# Tuning an antibody against a Pseudomonas carrier domain-containing protein

Target sequence: MEDKVLRLIEEAMEADEGSLSRGQNLDWDSIAVLTFMSLADEHLGKTLAANRLNGCKTVDDVITLVTEQ

Starting antibody Fv: VH: QVQLQQPGSELVRPGASVKLSCKASGYTSTGYFMHWVKQRPGQGLEWIGNIFPGDGDTNYNEKFKRKATLTVDTSSNTAYMELSSLTSEDSAVYFCTVGKDGYWGQGTSVTVSS VL: DVVMTQTPLSLPVSLGDQASISCRSSQSLLGRAGGNFLHWYLQKPGQSPKLLIYKASKLASGVPDRFSGSGSGTDFTLKISRVEAEDLGVYFCSQAWIGSSTFGGGTKLEIK

A model of the two together, with the target as the first chain:
């Protein structure tokens, strides 16, 4: 689960595969957030709210949000 | 060091199925998508699909959805592709590849012959 | 569906020549972060493809600097400043996304 969330964040941010780490600050825009919401629905079966994702400061925050569901 | 080990060749009859293996080592295989690619003699490369070994999630090229089935055995770090209802058009080299650092297996040559 | 078109199909050279290979995509490969999702591979006879250049211009590990990549959007070029015998083979461009990938038809670099 956690590694898969990393791969999906990388895709949404257009970062190199494997380039992000869990403690890394997450500097992403609204298009990347919406893209990640779509990827999470498709590949994780998770429906995430944009306002919750906009509140995430690090990659770990996103992982925590996904795994709380 | 990343390695993707594939058997060298398979000879199969038309109408049968074959299951190709790709054994991963040298990295955390459950953490990265693994892709499969077809190459017919003298032709280009075709993407078949991928699988995420950590949870078995798959994405397929529409052209191959009825031909290929991707699976994984995480206990052996081995991915599999099963090709069904084989015809001469399935005679090709099949590669597995991982996007991390661009590693490819050596390919399995499948020959469909009566 | 993204269509990748390579030219030329065959590129005969003498050792030491400069070589240039073109790849054109039917859709822009330029991402919002300014990177291009275009990659180049070399396949030598009897071998698997090996990554040469990723994201249009970044050299893969261990690739000599006589290789370079350029271009953006839909038009991309791979250049070899001085061809060596080890550079002979078939060059493929590709685009790749997590749920889909497409390859060009290949360009064979061969001795005149």
């Amino acid at each position: 689960m956690e590694d898969k969330v990393l791969r999906l964040i990388e895709e949404a941010m257009e970062a190199d595969e494997g380039s992000l780490s869990r403690g890394q600050n997450l500097d992403w825009d609204s298009i990347a957030v919406l893209t990640f919401m779509s990827l999470a629905d498709e590949h994780l079966g998770k429906t995430l709210a944009a306002n919750r994702l906009n509140g995430c400061k690090t990659v770990d925050d996103v992982i925590t949000l996904v795994t709380e569901q | 060091q990343v390695q993707l080990q594939q058997p060298g060749s398979e000879l199969v009859r038309p109408g049968a199925s074959v299951k190709l293996s790709c054994k991963a080592s040298g990295y955390t295989s459950t953490g990265y998508f693994m892709h499969w690619v077809k190459q017919r003699p003298g032709q280009g490369l075709e993407w078949i699909g991928n699988i995420f070994p950590g949870d078995g999630d798959t994405n397929y090229n529409e052209k191959f959805k009825r031909k290929a089935t991707l699976t994984v055995d995480t206990s052996s770090n081995t991915a599999y592709m099963e090709l069904s209802s084989l015809t001469s058009e399935d005679s090709a080299v099949y590669f597995c590849t991982v996007g991390k650092d661009g590693y490819w297996g050596q390919g399995t040559s499948v020959t469909v012959s009566s | 569906d993204v269509v990748m078109t390579q030219t030329p199909l065959s590129l005969p050279v003498s050792l030491g020549d400069q070589a240039s290979i073109s790849c054109r995509s039917s859709q822009s490969l330029l991402g919002r972060a300014g990177g291009n999702f275009l990659h180049w591979y070399l396949q030598k006879p009897g071998q698997s493809p090996k990554l040469l250049i990723y994201k249009a211009s970044k050299l893969a590990s261990g690739v000599p600097d006589r290789f370079s990549g350029s271009g953006s959007g839909t038009d991309f070029t791979l250049k070899i400043s001085r061809v060596e015998a080890e550079d002979l083979g078939v060059y493929f461009c590709s685009q790749a996304w997590i749920g889909s990938s497409t390859f060009g038809g290949g360009t064979k670099l061969e001795i005149k």

Antibody residues are labelled HC (heavy chain) or LC (light chain) and numbered sequentially along each; unlabelled residues are the target's. The HC meets helical Asp3, Lys4, Arg7 and His43, plus loop residue Glu17. The LC faces an acidic stretch including Glu11, Glu14 and Asp16. All structures and outcomes here are computed, not measured. Each round mutates the reference, the best design so far.

## HC Gly31 to Asp, HC Gly99 to Arg

What happens when glycines in CDR-H1 and CDR-H3 become charged? The variant underperforms in silico and is dropped. HC Asp31 keeps the backbone hydrogen bond to Arg7 but sits near Asp3, suggesting repulsion. HC Arg99 only grazes Glu17, and HC Lys100 loses its backbone bond to that residue.

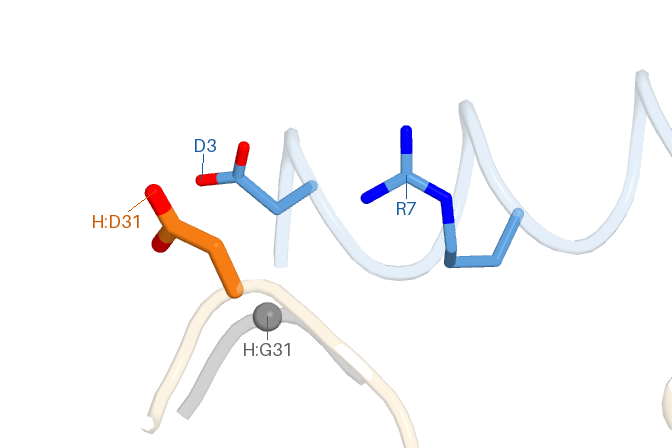
HC Gly31 (gray) to Asp (orange), with target Asp3 and Arg7 in blue. These views use one predicted model apiece and draw its polar contacts as dashes; the discussion ignores those that don't recur across predictions.

## HC Asp55 to Phe, LC Lys55 to Thr

Can CDR-H2 and CDR-L2 each spare a charge? Predicted binding is sharply reduced, so the reference stands. No reliable pose emerges, but neutral replacements cannot form the salt bridges from HC Asp55 to Lys4 and LC Lys55 to Asp16, a likely cost.

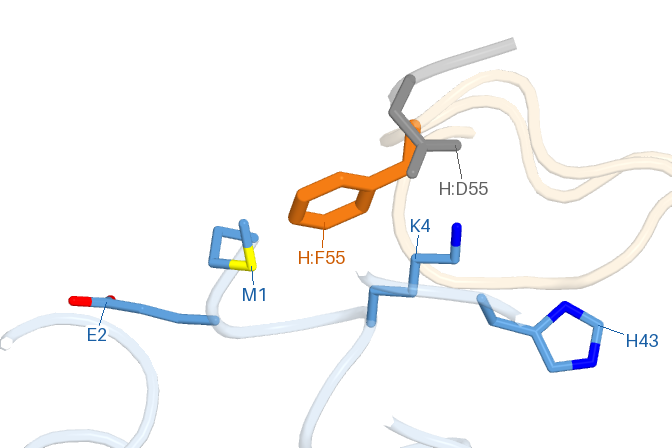
HC Asp55 to Phe, overlaid on the reference pose near Lys4 and His43.

## HC Gly99 to Arg, LC Ala33 to Thr

How does the CDR-H3 arginine fare alongside a CDR-L1 threonine? The calculation strongly favors the variant, which becomes the reference. LC Thr33 keeps alanine's contacts with Glu14 and adds a hydrogen bond, plausibly helpful since hydroxyls suit carboxylates. HC Arg99 still hardly reaches Glu17. Neither mutation's effect is isolated.

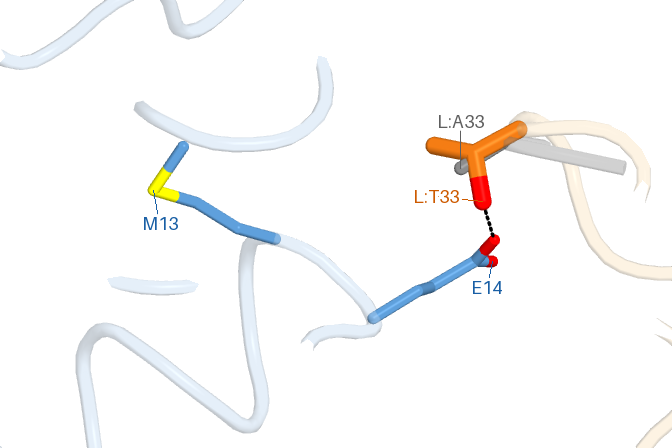
LC Ala33 to Thr beside Met13 and Glu14.

## LC Thr33 to Ser, LC Phe37 to Ser

Would smaller side chains suit CDR-L1? They are predicted to weaken binding and are discarded. Both positions let go of Glu14, and new contacts, including a hydrogen bond from LC Ser37 to Asp16, apparently fail to compensate.

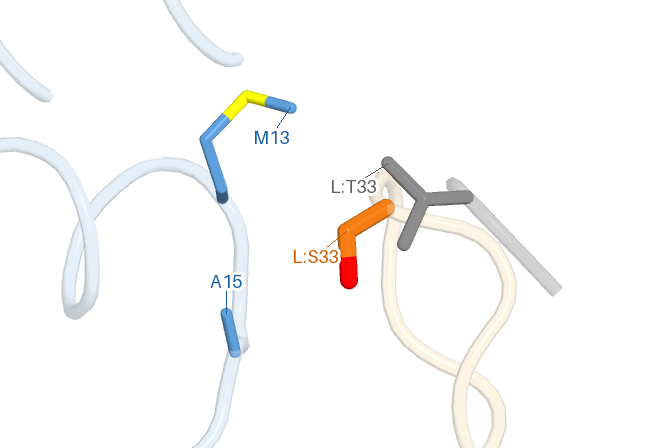
LC Thr33 to Ser near Met13 and Ala15, with the reference overlaid on the new pose.

## HC Phe52 to Tyr, HC Asp55 to Asn

What about conservative mutations in CDR-H2? These are heavily disfavored by the calculation and left behind, with no dependable pose. HC Asn55 lacks the charge that pairs with Lys4, and HC Tyr52 adds a hydroxyl where phenylalanine lies against Asp3, Lys4 and Arg7. Either could be responsible.

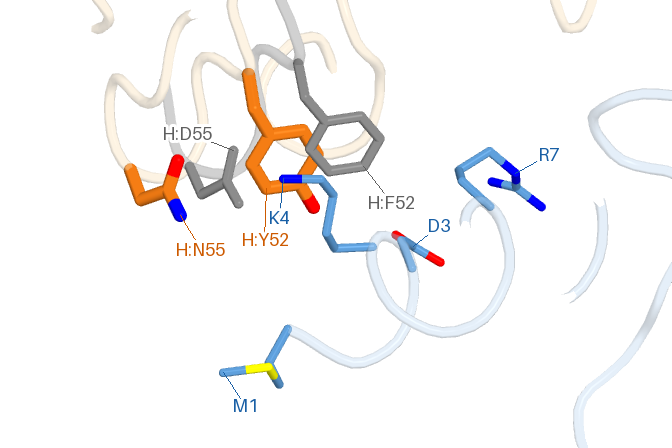
HC Phe52 to Tyr and HC Asp55 to Asn, overlaid on the reference pose near Asp3, Lys4 and Arg7.

## HC Phe33 to Trp

Does a larger ring suit CDR-H1? Predicted binding is improved, and the mutation joins the reference. HC Trp33 keeps a backbone bond to Glu17 but gives up packing against Arg7, while HC Asp55 settles against Lys4. The contacts do not clearly explain the gain.

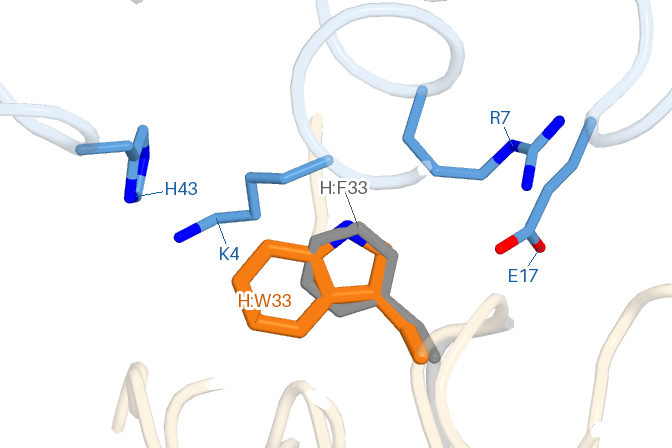
HC Phe33 to Trp with Lys4, Arg7, Glu17 and His43.

## LC Arg32 to Lys, LC Ile98 to Gly

Can lysine serve in CDR-L1, and glycine in CDR-L3? The pair is expected to reduce affinity and is not kept. Though still positive, LC Lys32 lacks arginine's salt bridge to Asp29, perhaps through shorter reach. LC Gly98 loses isoleucine's packing against Glu11.

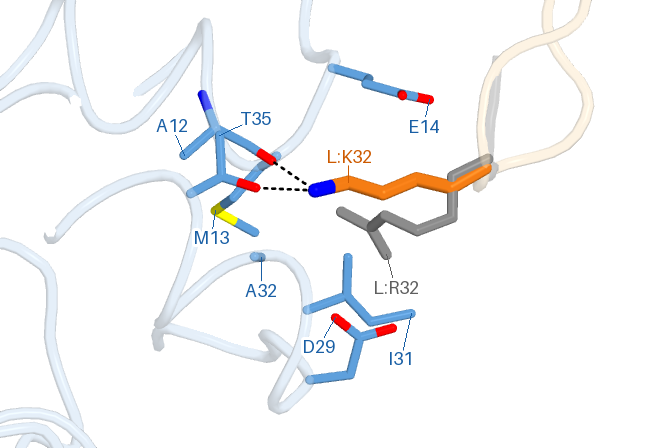
LC Arg32 to Lys with Ala12, Glu14, Asp29 and Ile31.

## HC Phe52 to Glu, LC Arg32 to Gln

How do an acid in CDR-H2 and an amide in CDR-L1 fare? They greatly underperform in silico and are dropped. The pose is uncertain, but HC Glu52 would replace aromatic packing with negative charge near Asp3, and LC Gln32 cannot form a salt bridge with Asp29.

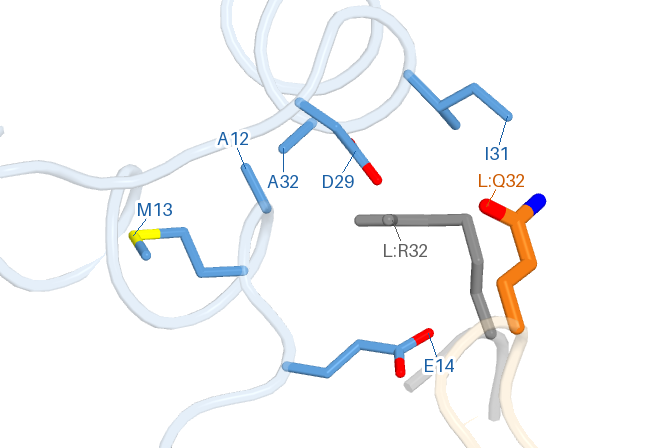
LC Arg32 to Gln, overlaid on the reference pose near Ala12, Asp29 and Ile31.

## HC Asp57 to Thr, LC Tyr54 to Lys

What if CDR-H2 loses a charge and the LC framework gains one? Predicted binding is essentially unchanged, and the reference stays. HC Thr57 forfeits the salt bridge to Lys4 and hydrogen bond to His43. LC Lys54 forms a salt bridge with Asp16, which tyrosine only brushes, so loss and gain may cancel.

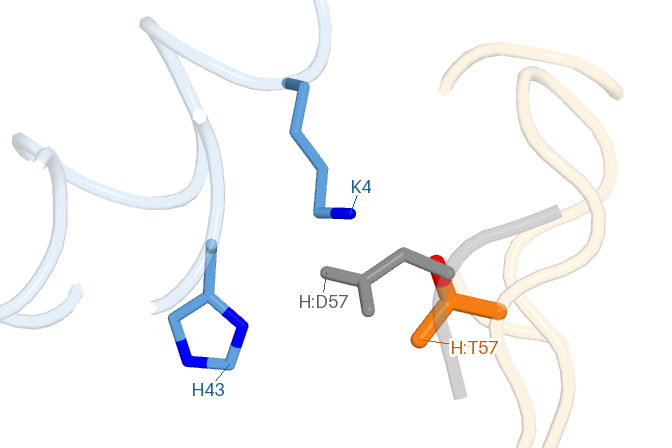
HC Asp57 to Thr beside Lys4 and His43.

## HC Tyr32 to His, LC Arg32 to Met

Do these replacements suit CDR-H1 and CDR-L1? They are predicted to weaken binding severely and are discarded. Without a trustworthy pose, causes are inferred: methionine has no charge for Asp29, and histidine may cover Arg7 and Glu17 less well than tyrosine.

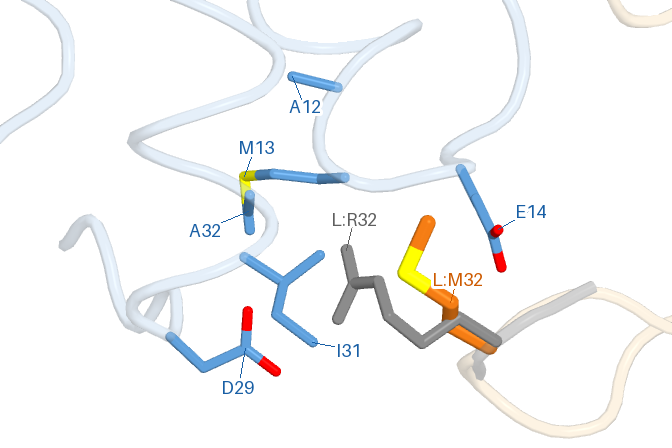
LC Arg32 to Met, overlaid on the reference pose near Ala12, Asp29 and Ile31.

## LC Thr33 to Ile, LC Phe37 to Tyr

What if CDR-L1 loses one hydroxyl and gains another? Predicted binding is reduced, so the reference holds. Both residues still lean on Glu14, but LC Ile33 lacks threonine's side-chain hydrogen bond, a plausible cause. LC Arg32 also loses its bond to the Ala12 backbone.

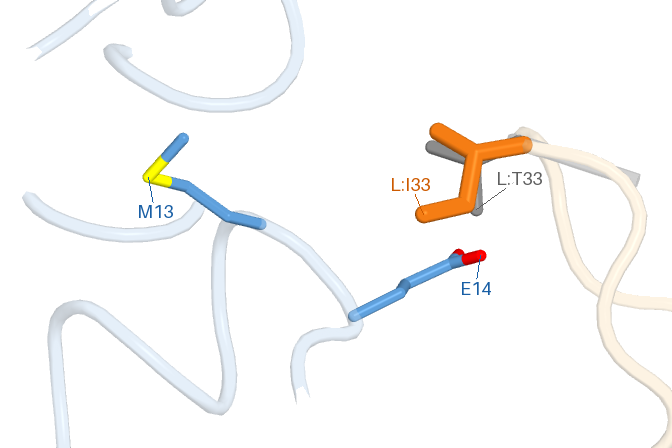
LC Thr33 to Ile beside Met13 and Glu14.

## HC Met34 to Leu, HC Phe52 to Trp

What about leucine in CDR-H1 with tryptophan in CDR-H2? The variant outperforms the reference in silico and replaces it. HC Trp52 lies against Asp3, Lys4 and Arg7, perhaps covering them more fully than phenylalanine. HC Leu34, like methionine, makes no lasting target contact but could contribute indirectly. Glu17 trades a backbone bond from HC Trp33 for one from HC Lys100.

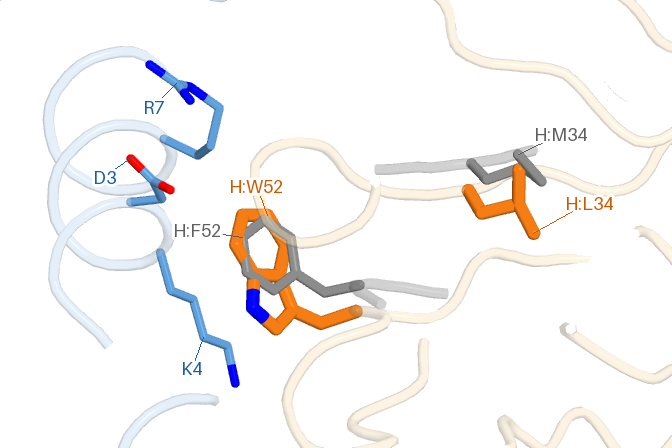
HC Phe52 to Trp and HC Met34 to Leu with Asp3, Lys4 and Arg7.

## LC Arg32 to Val, LC Lys55 to Phe

Can hydrophobic residues serve in CDR-L1 and CDR-L2? The calculation strongly disfavors them, and neither is kept. No convincing pose emerges, probably because the salt bridges from LC Arg32 to Asp29 and LC Lys55 to Asp16 become impossible.

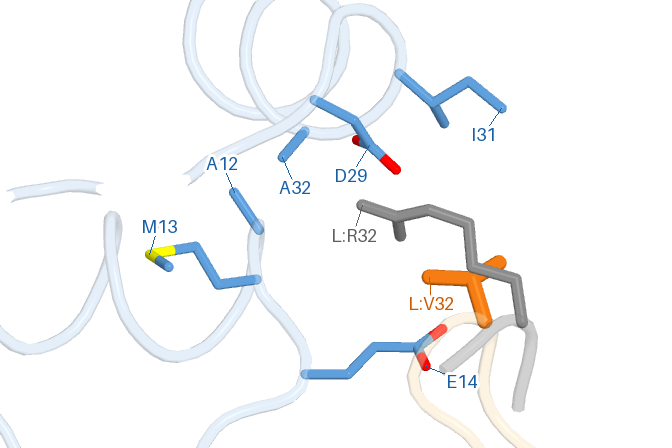
LC Arg32 to Val, overlaid on the reference pose near Ala12, Asp29 and Ile31.

## LC Tyr54 to Leu, LC Ile98 to Pro

What do a framework leucine and a CDR-L3 proline do? Predicted binding is about the same, and the reference remains. LC Pro98 preserves packing against Glu11, while LC Leu54 loses only a marginal contact with Asp16.

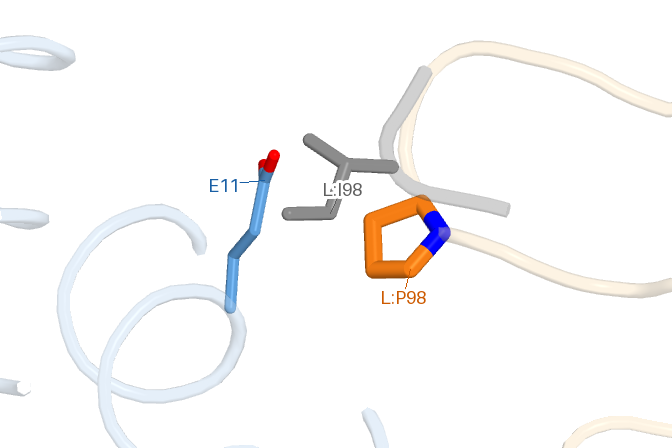
LC Ile98 to Pro beside Glu11.

## HC Lys100 to Arg, LC Gly31 to Glu

How do arginine in CDR-H3 and glutamate in CDR-L1 fare? They are expected to reduce affinity greatly and are dropped. HC Arg100 loses the backbone bond to Glu17. LC Glu31 only skims Glu14, yet LC Thr33 loses its packing and side-chain bond there, suggesting a disturbed loop.

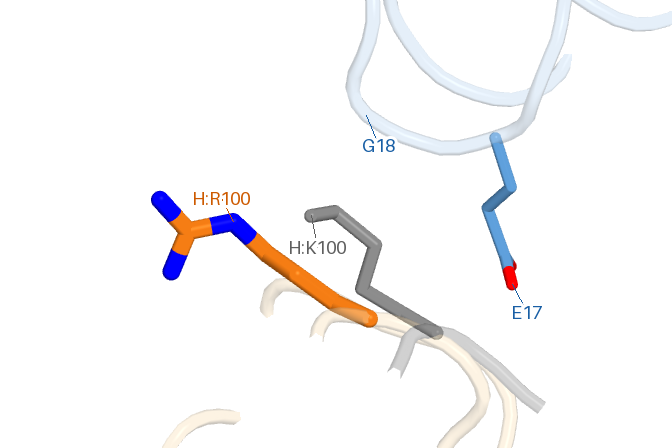
HC Lys100 to Arg with Glu17 and Gly18.

## What the target wants

The best design carries HC Trp33, HC Leu34, HC Trp52, HC Arg99 and LC Thr33. It far outperforms the start in silico, with a confidently predicted interface.

Final sequence: VH: QVQLQQPGSELVRPGASVKLSCKASGYTSTGYWLHWVKQRPGQGLEWIGNIWPGDGDTNYNEKFKRKATLTVDTSSNTAYMELSSLTSEDSAVYFCTVRKDGYWGQGTSVTVSS VL: DVVMTQTPLSLPVSLGDQASISCRSSQSLLGRTGGNFLHWYLQKPGQSPKLLIYKASKLASGVPDRFSGSGSGTDFTLKISRVEAEDLGVYFCSQAWIGSSTFGGGTKLEIK

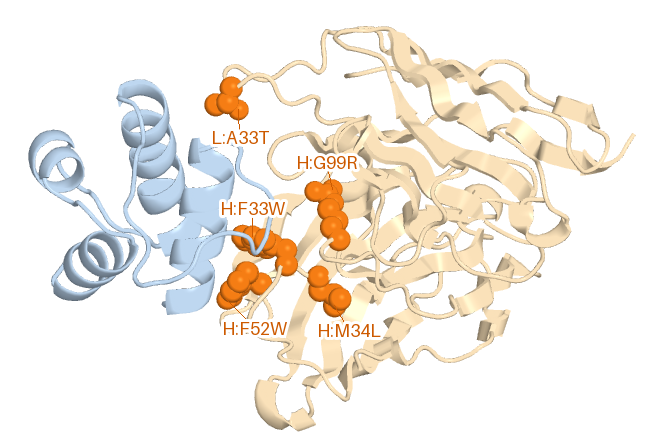
The final complex, target pale blue and binder pale orange, with mutated side chains as orange spheres.

Around Lys4 and Arg7, the predictions favor large aromatics (HC Tyr32, HC Trp33 and HC Trp52), with HC Asp55 and HC Asp57 supplying negative charge for Lys4. On the acidic side, they favor LC Arg32 for Asp29, LC Lys55 for Asp16, and the LC Thr33 hydroxyl and LC Phe37 ring for Glu14. Isoleucine or proline appears adequate at LC position 98.

Since most mutations come in pairs, individual roles remain inferences. Overall, the predictions disfavor removing salt bridges without compensation, placing acids near Asp3, and loosening the contacts with Glu14.